# Redesigning a minibinder against an HRDC domain-containing protein, mutation by mutation

The target is an HRDC domain-containing protein from Gammaproteobacteria.

Target sequence: MHVRVFTLRFDPVTERFDDSAVVGFLADKEVLAIRDHFFVRDGVPYLTLVARYRTGVAPAPAAGRPAANRDDSWRELLTDADWPLFDTLRAWRGERAKQEGVPPYVICNNRQLAEIVKARPLTLAALGRIEGFGEAKLKKYGPDLLALVTGATPPHPAPQPEPGHAER

Starting binder: DNFFAGMTPEEAREHLRRSLRELYAPKNGATPESLADSLLEAVDELAAALGPEGLQIADEVWQEVIA

The predicted pose of the binder on its target:
Amino acid sequence: MHVRVFTLRFDPVTERFDDSAVVGFLADKEVLAIRDHFFVRDGVPYLTLVARYRTGVAPAPAAGRPAANRDDSWRELLTDADWPLFDTLRAWRGERAKQEGVPPYVICNNRQLAEIVKARPLTLAALGRIEGFGEAKLKKYGPDLLALVTGATPPHPAPQPEPGHAER
Amino acid sequence: DNFFAGMTPEEAREHLRRSLRELYAPKNGATPESLADSLLEAVDELAAALGPEGLQIADEVWQEVIA
């Protein structure tokens, strides 16, 4: 299984995204899923597509569309009650990234942070079940992440004082 | 704050290449899907810092790393 990324820039003259390169690349592939990410920068819309596919092709489906398995945004993993912990982890990530001189996603991407909040791991082994958390990341960041998760959700002790109001 | 702000295209390309190769190293446990999630965060910053050239860098570096 393979993953290919395309980024399309909106053409304001034609008022379209030109997807001809995407269609051409995928025409002889079995497309398993396509994710999209829309954003605007300096007034220009962009569309990034992430395609999962296999090679070694059955005949291309003619006019049929691949089954678009839209991954929900990482925001959809989180309930309102999850946002205080998520923001705590994101603030920690931002500070650690500044200290190490790397982009924040090199430490953890937003989906990984959301999955940590959803799983509420209490051990390094549980944290290691999050996709993209190998032995090196667990050693380097695991203790900090577990301390932050444990501090936000006490496991068995008497209830701590209630935390402040959650932010959106 | 944009990590790529003020970089030349060559500097941004090298930083992105190094970052994605580090993440994709076997000991870090990335899959193509988790790496794509990380790239999506980078694409937004590259577009802001370098415009269309930043997007071309993202596409080219991705293909190089995942190959």

Every structure and every change in binding described here was computed by a model that scores predicted interfaces; none was measured in a laboratory.

## Trial 1: S34K and D59E

S34K and D59E were made together in the starting design, and their predicted consequence for complex formation was a large loss. In the starting design, S34, on the binder's second helix, made a hydrogen bond to the target's N109 through its backbone. D59, on the third helix, used its side chain to bond with the backbone of the target's T7. With both mutations in place, the model could not settle on a trustworthy arrangement, so the new contacts are unknown. D59E kept the negative charge but lengthened the side chain, while S34K put a long, charged group where a small one had been. Either may have fitted poorly, and the trial cannot separate them. The starting design remained the incumbent.

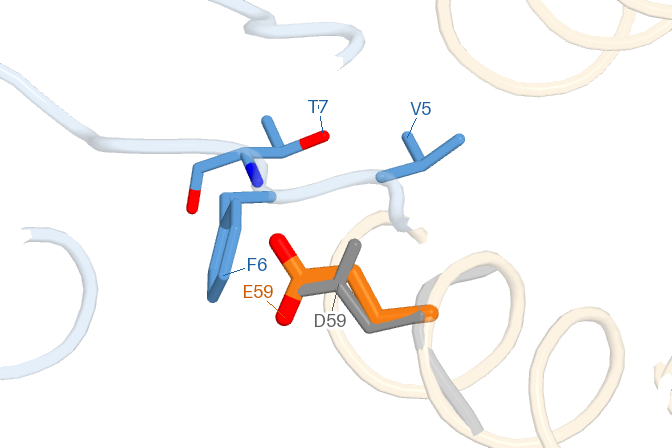
D59E near target residues V5, F6 and T7, with the variant laid onto the earlier design's pose; the old side chain is gray, the new one orange and the target's residues blue. Throughout, dashed lines are the polar contacts of just the one model drawn; the description keeps to bonds found in a majority of the models.

## Trial 2: A42S and L55V

For the variant carrying A42S and L55V, predicted affinity fell sharply. A42, on helix 2, had packed against the target's Y105. L55, on helix 3, had sat against T7, F39 and Y46 of the target. No reliable pose emerged for the double variant. A plausible reading is that valine, being smaller than leucine, filled the greasy site around F39 less well, and that serine brought polarity to a contact with an aromatic ring. Neither effect was isolated. The starting design stayed in place.

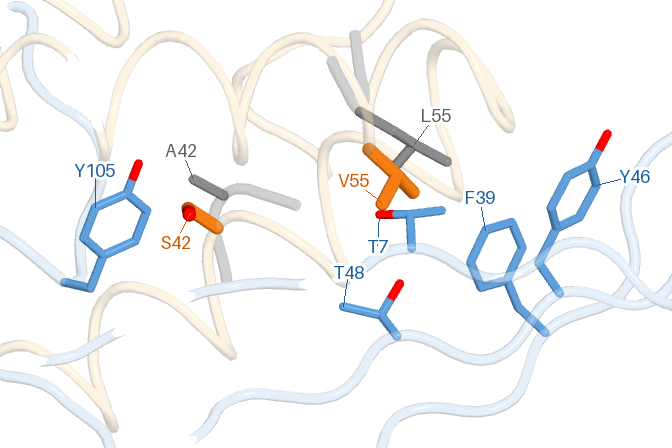
L55V and A42S near target residues T7, F39, Y46, T48 and Y105.

## Trial 3: D37E and D44Y

The effect of D37E plus D44Y on binding was predicted to be neutral. D37, on helix 2, had formed a salt bridge with the target's R35 and packed on R111; E37 kept only the packing. D44 had bonded to the target's R41 through its backbone, whereas Y44 used its side chain to reach the backbone of V3. The binder also shifted. Its Y24 and A30 gained backbone hydrogen bonds to R41, while K27, P32 and E33 lost their packing on A136, V3 and R52. The gains and losses probably offset one another. With no advantage shown, the pair was not carried forward.

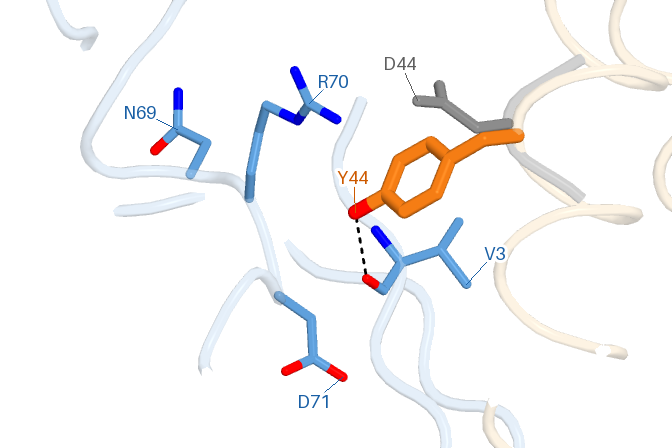
D44Y near target residues V3, N69, R70 and D71, with the old binder laid onto the new pose.

## Trial 4: F4Y and Q63W

Here F4Y and Q63W were evaluated, and the resulting binder was predicted to be a far tighter binder of the target than the incumbent. F4, in the loop before helix 1, had made only slight contact with the target's Y105; Y4 formed a hydrogen bond to it. Q63, on helix 3, had bonded to and packed on R4. W63 instead lay against R35, D36, H37 and V50. The pose moved, and E33 lost its salt bridge with R52. The new hydroxyl and the broad aromatic surface of tryptophan may both have helped, but the trial does not divide the credit. Both mutations were carried forward, making this design the new incumbent.

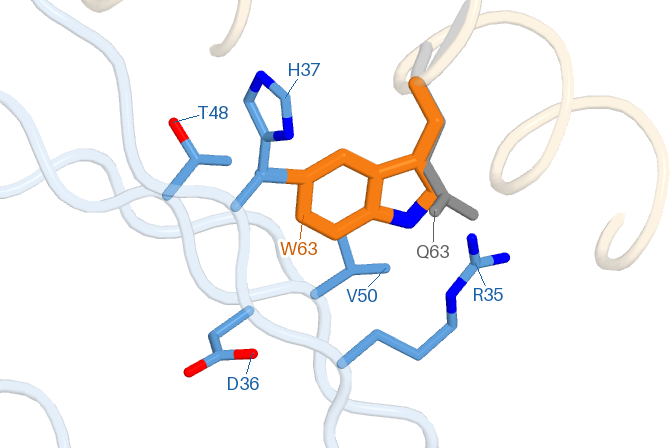
Q63W near target residues R35, D36, H37, T48 and V50, with the old binder laid onto the new pose.

## Trial 5: A42Y and V43W

Adding A42Y and V43W to the new incumbent was predicted to make binding much weaker. A42 still packed on the target's Y105, while its neighbor V43 had no steady contact with the target. Both mutations replaced modest side chains with large aromatic ones, and the model found no arrangement it could trust. Crowding along helix 2 is a reasonable suspicion, given how much bulk was added at once, but no contacts exist to confirm it. The incumbent was kept.

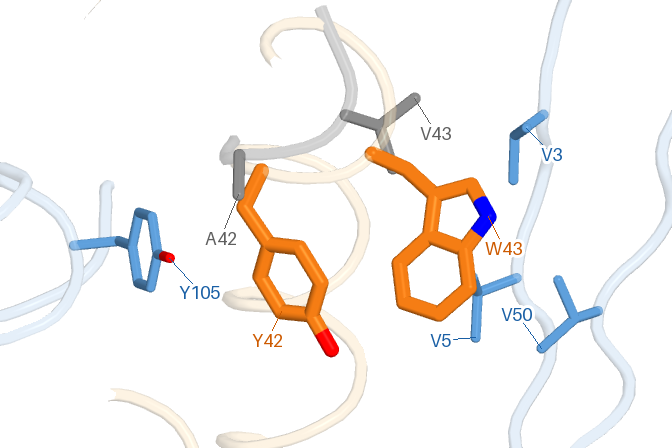
V43W and A42Y near target residues V3, V5, V50 and Y105.

## Trial 6: F3V and L40I

With F3V and L40I introduced, the prediction was binding greatly weakened relative to the incumbent. F3, in the binder's opening loop, had packed on G101, V102 and P103 of the target. L40, on helix 2, had made only marginal contact with R4 and D71. The variant's placement was too uncertain to interpret. Since F3 had the more substantial contact, its exchange for a much smaller valine is the likelier source of trouble, though that remains an inference. Neither mutation was retained.

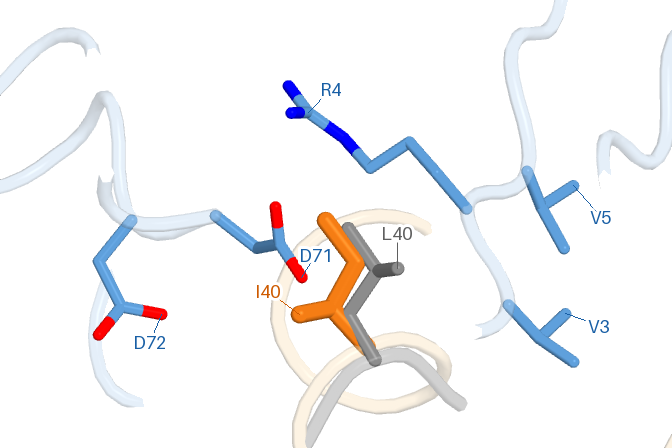
L40I near target residues V3, R4, V5, D71 and D72, with the variant laid onto the earlier design's pose.

## Trial 7: P32I and A42V

P32I and A42V together had a predicted consequence for complex formation that was a loss, though not among the most severe. P32, at the start of helix 2, had packed on the target's F39; I32 made only faint contact with M1. V42, by contrast, still packed on Y105, as A42 had. Elsewhere, the binder's P52 gained contact with R41, while E41 lost its packing on Y105. The missing contact with F39 offers a partial explanation, because an aromatic residue had lost a nonpolar partner. The incumbent stood.

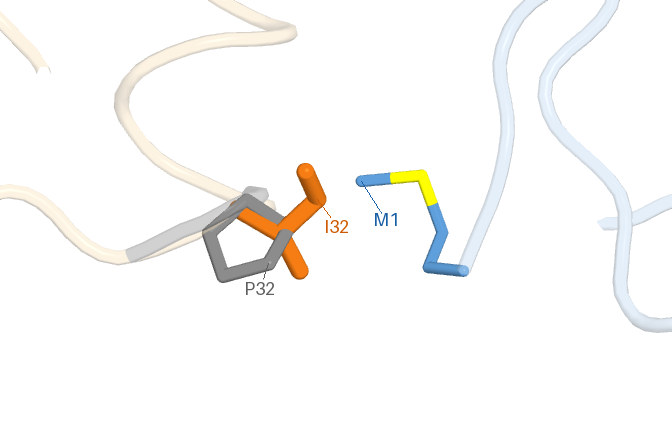
P32I near target residue M1, with the old binder laid onto the new pose.

## Trial 8: L39K and I66A

For the variant with L39K and I66A, predicted affinity was on a par with the incumbent's. L39, on helix 2, had packed on the target's V5; K39 packed on V3 instead. I66, near the end of helix 3, had rested on H37 and T48, and A66 lost steady contact. After a shift in pose, the binder's Y4 and S19 touched P103 and E22 touched V106, while L23 let go of V106. These new contacts may have paid for the lost ones. The mutations were not carried forward.

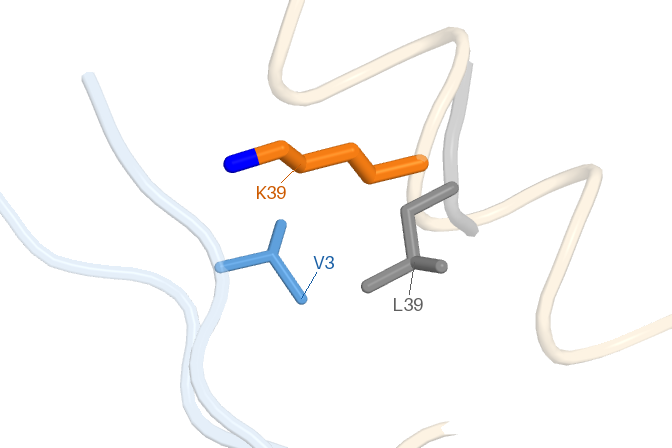
L39K near target residue V3, with the old binder laid onto the new pose.

## Trial 9: S38T and W63Q

The effect of S38T with W63Q on binding was predicted to be strongly negative. S38, on helix 2, had packed on the target's Y105 and hydrogen-bonded to N109, and T38 did both as well. The visible change was at position 63: W63 had covered R35, D36, H37 and V50, whereas Q63 only grazed V5. In this pose, the smaller glutamine apparently could not replace the surface that tryptophan had covered. K27 and E41 also lost packing on A136 and Y105. The incumbent kept both S38 and W63.

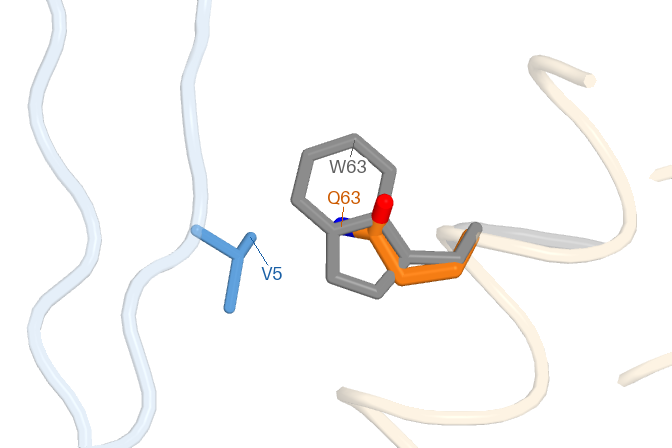
W63Q near target residue V5, with the old binder laid onto the new pose.

## Trial 10: D1Y and E41I

This time D1Y and E41I were evaluated, and the result was predicted to be a looser binder of the target than the incumbent. Y1 improved on D1's slight contact with K98, packing on A97 and K98 and bonding to the backbone of V102. E41, on helix 2, had formed a salt bridge with the target's R93 and a side-chain bond to the backbone of N110. I41 kept some packing, on Y105 and N109, but lost both polar links. An uncharged side chain cannot pair with arginine, which probably outweighed the gain at position 1. The design was set aside.

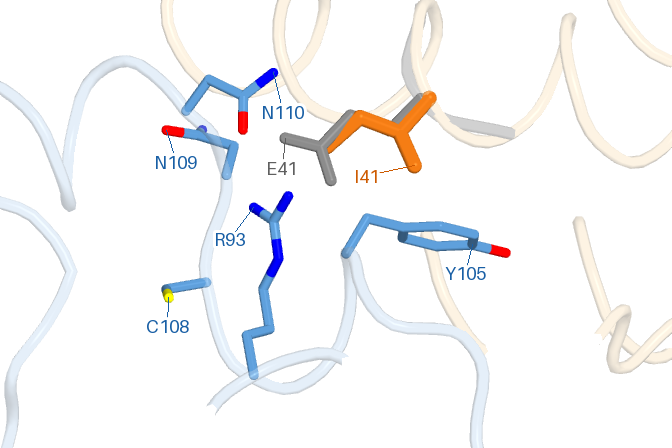
E41I near target residues R93, Y105, C108, N109 and N110, with the old binder laid onto the new pose.

## Trial 11: K27I and S38R

Adding K27I and S38R was predicted to make binding much weaker. K27, in the loop between helices 1 and 2, had packed on the target's A136. S38 had packed on Y105 and bonded to N109. The model gave no dependable pose for the pair. Replacing small, polar S38 with long, charged arginine may have disturbed that contact, but K27I changed too, so the cause stays open. The incumbent was unchanged.

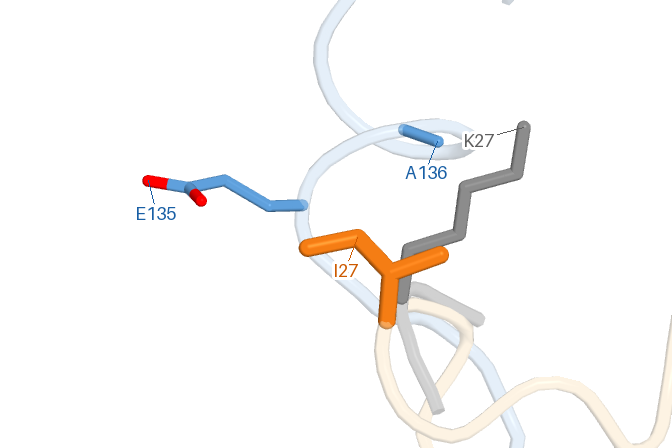
K27I near target residues E135 and A136, with the variant laid onto the earlier design's pose.

## Trial 12: Y4F and L20Y

Y4F and L20Y left binding, by the model's estimate, severely weakened relative to the incumbent. Y4 had held a hydrogen bond to the target's Y105; phenylalanine has no hydroxyl with which to make it. L20, on helix 1, had made only slight contact with Y105. No credible pose was available for the variant. The lost hydroxyl is a sensible suspect, but the added bulk at position 20 could equally have contributed. Y4 and L20 both stayed.

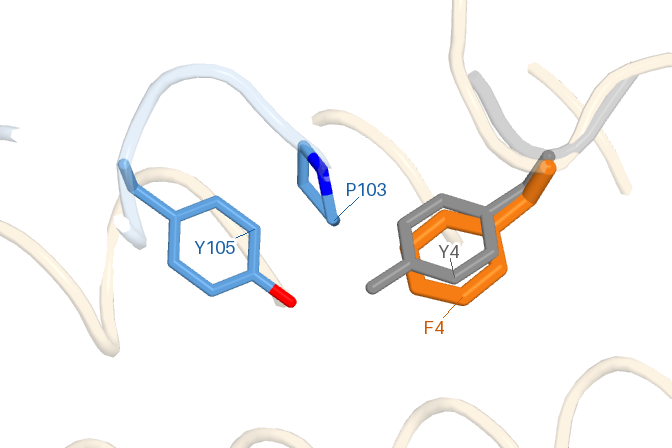
Y4F near target residues P103 and Y105, with the variant laid onto the earlier design's pose.

## Trial 13: D59W and W63E

D59W and W63E, both on helix 3, had a predicted consequence for complex formation that was a clear loss. D59 had formed a salt bridge with the target's R35; W59 packed on R4 and V5 instead. W63 had covered R35, D36, H37 and V50, but E63 scarcely met V3. The binder's L40 gained packing on R35. The variant gave up both a charge pair and a broad aromatic contact, and the new packing probably did not make up for them. Neither mutation was carried forward.

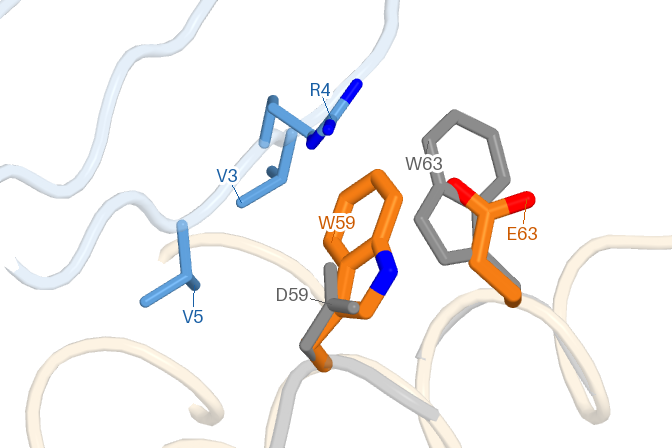
D59W and W63E near target residues V3, R4 and V5, with the old binder laid onto the new pose.

## Trial 14: K27E and L39F

For the variant with K27E and L39F, the model predicted a gain in affinity. K27 had packed on the target's A136; E27 kept that packing and added a hydrogen bond between the two backbones. L39 had packed on V5, and the larger F39 reached both V3 and V5. Additional contacts came from the binder's S19, E22 and N28 to P103, V106 and K137, while D37 lost its packing on R111. Phenylalanine's larger nonpolar surface suits a pair of valines, though the trial cannot say how much each mutation contributed. Both were kept, and this design became the incumbent.

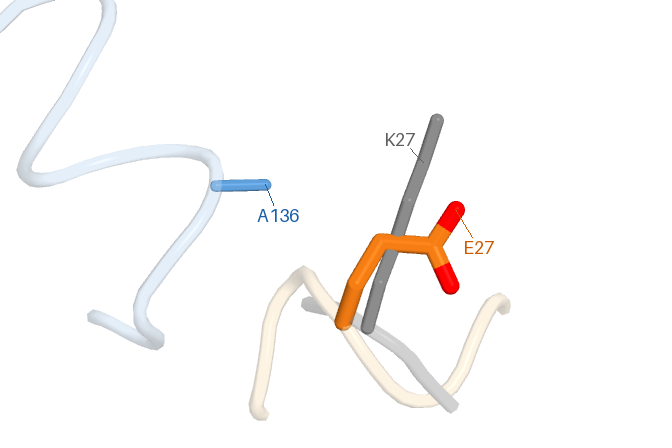
K27E near target residue A136, with the old binder laid onto the new pose.

## Trial 15: S38R and E45F

The effect of S38R with E45F on binding was predicted to be strongly negative. S38 had again packed on the target's Y105 and bonded to N109, while E45, further along helix 2, had only brushed P104 and Y105. The variant's pose could not be trusted. As before, a long, charged side chain at position 38 may have fitted badly where a small one had worked, but E45F also added bulk. The incumbent held.

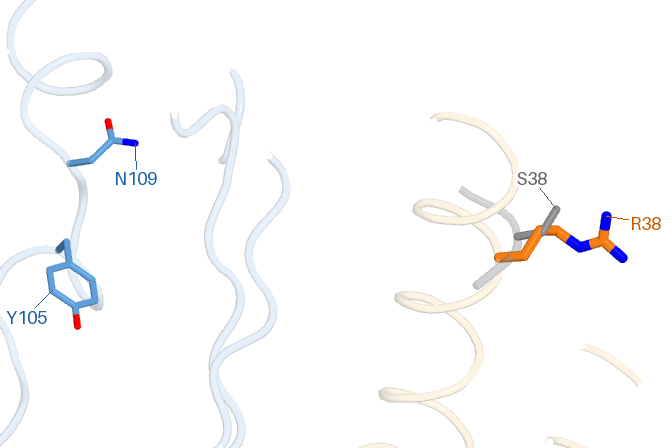
S38R near target residues Y105 and N109.

## Trial 16: L50F and W63Q

L50F and W63Q were evaluated next, and the result was predicted to bind the target as tightly as the incumbent. L50, at the end of helix 2, had no steady contact with the target, and neither did F50. In the current incumbent, W63 no longer covered a broad surface and only skimmed R4; Q63 did the same. With so little contact to lose at either position, parity is unsurprising. The mutations were not adopted.

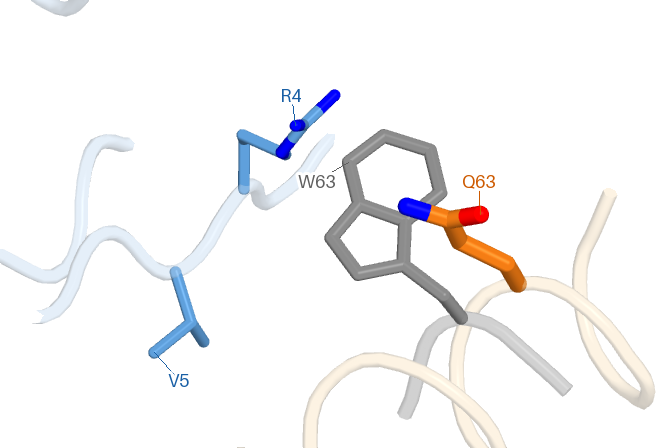
W63Q near target residues R4 and V5.

## Trial 17: A42L and D59S

Adding A42L and D59S was predicted to make binding much weaker. A42 had packed on the target's Y105, and D59 on V5. No pose was firm enough to show what replaced those contacts. Leucine is bulkier than alanine, and serine lacks aspartate's charge, so either change could have hurt. The incumbent kept A42 and D59.

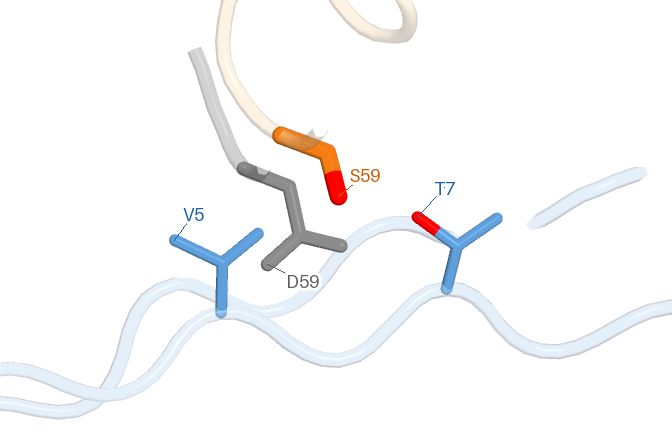
D59S near target residues V5 and T7.

## Trial 18: L40E and W63Q

With L40E and W63Q, predicted binding was greatly improved relative to the incumbent. L40 had only lightly touched the target's R35, V50 and R70. E40 packed on R35 and V50 and formed salt bridges with R35 and R52. Q63 bonded through its side chain to the backbone of V3 and packed on R4, where W63 had barely made contact. A47 gained packing on F39, and the backbones of A48 and A49 gained hydrogen bonds to R41. A negative charge among arginines is a natural fit, so L40E probably mattered, but W63Q came with it and cannot be ruled out as a contributor. Both were carried forward.

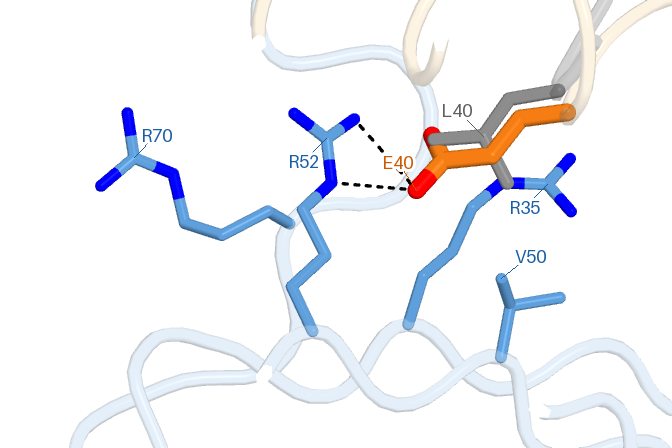
L40E near target residues R35, V50, R52 and R70.

## The final design

The design from this last trial was the best overall, with predicted binding far stronger than the starting design's. It differs from the start by F4Y, K27E, L39F and L40E; position 63 returned to glutamine.

Final binder: DNFYAGMTPEEAREHLRRSLRELYAPENGATPESLADSFEEAVDELAAALGPEGLQIADEVWQEVIA

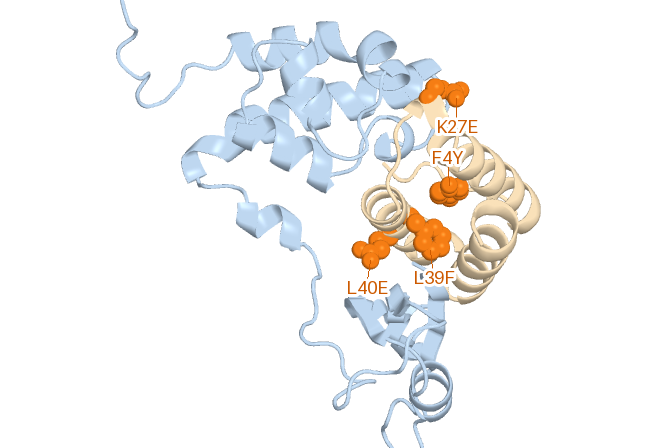
The whole final complex, with the target pale blue, the binder pale orange and the side chains that differ from the start shown as orange spheres.

## What this target wants from a binder

The predictions favor acidic side chains facing the target's arginines. In the final model, E40 pairs with R35 and R52, D37 with R52 and R111, E41 with R93, D44 with R35, and D59 with R4. Replacing E41 with isoleucine accompanied a loss, and so did every change tried at D59, including the one to glutamate, so charge alone may not be enough there. D37E and D44Y together were tolerated, which makes those two positions look less strict.

Around the target's Y105, the predictions favor small residues at positions 38 and 42 and a tyrosine at 4. Serine, valine, leucine and tyrosine at 42 all came with losses, as did threonine and arginine at 38, though always beside a second mutation. Threonine even kept serine's contacts, so its case is the least clear.

Nonpolar side chains suit the target's V3, V5 and F39: phenylalanine at 39 and leucine at 55. Lysine at 39 reached parity in one pairing, so that site is not closed to other residues. F3 is worth keeping against G101, V102 and P103, since its one replacement, by valine, was part of a large loss.

Position 63 teaches caution. Tryptophan arrived with a large gain when it covered a broad surface, yet glutamine replaced it without penalty once that contact had faded. The predictions favor judging a side chain by what it touches in the current pose, and avoiding extra bulk beside Y105 or the loss of acidic groups near the arginines.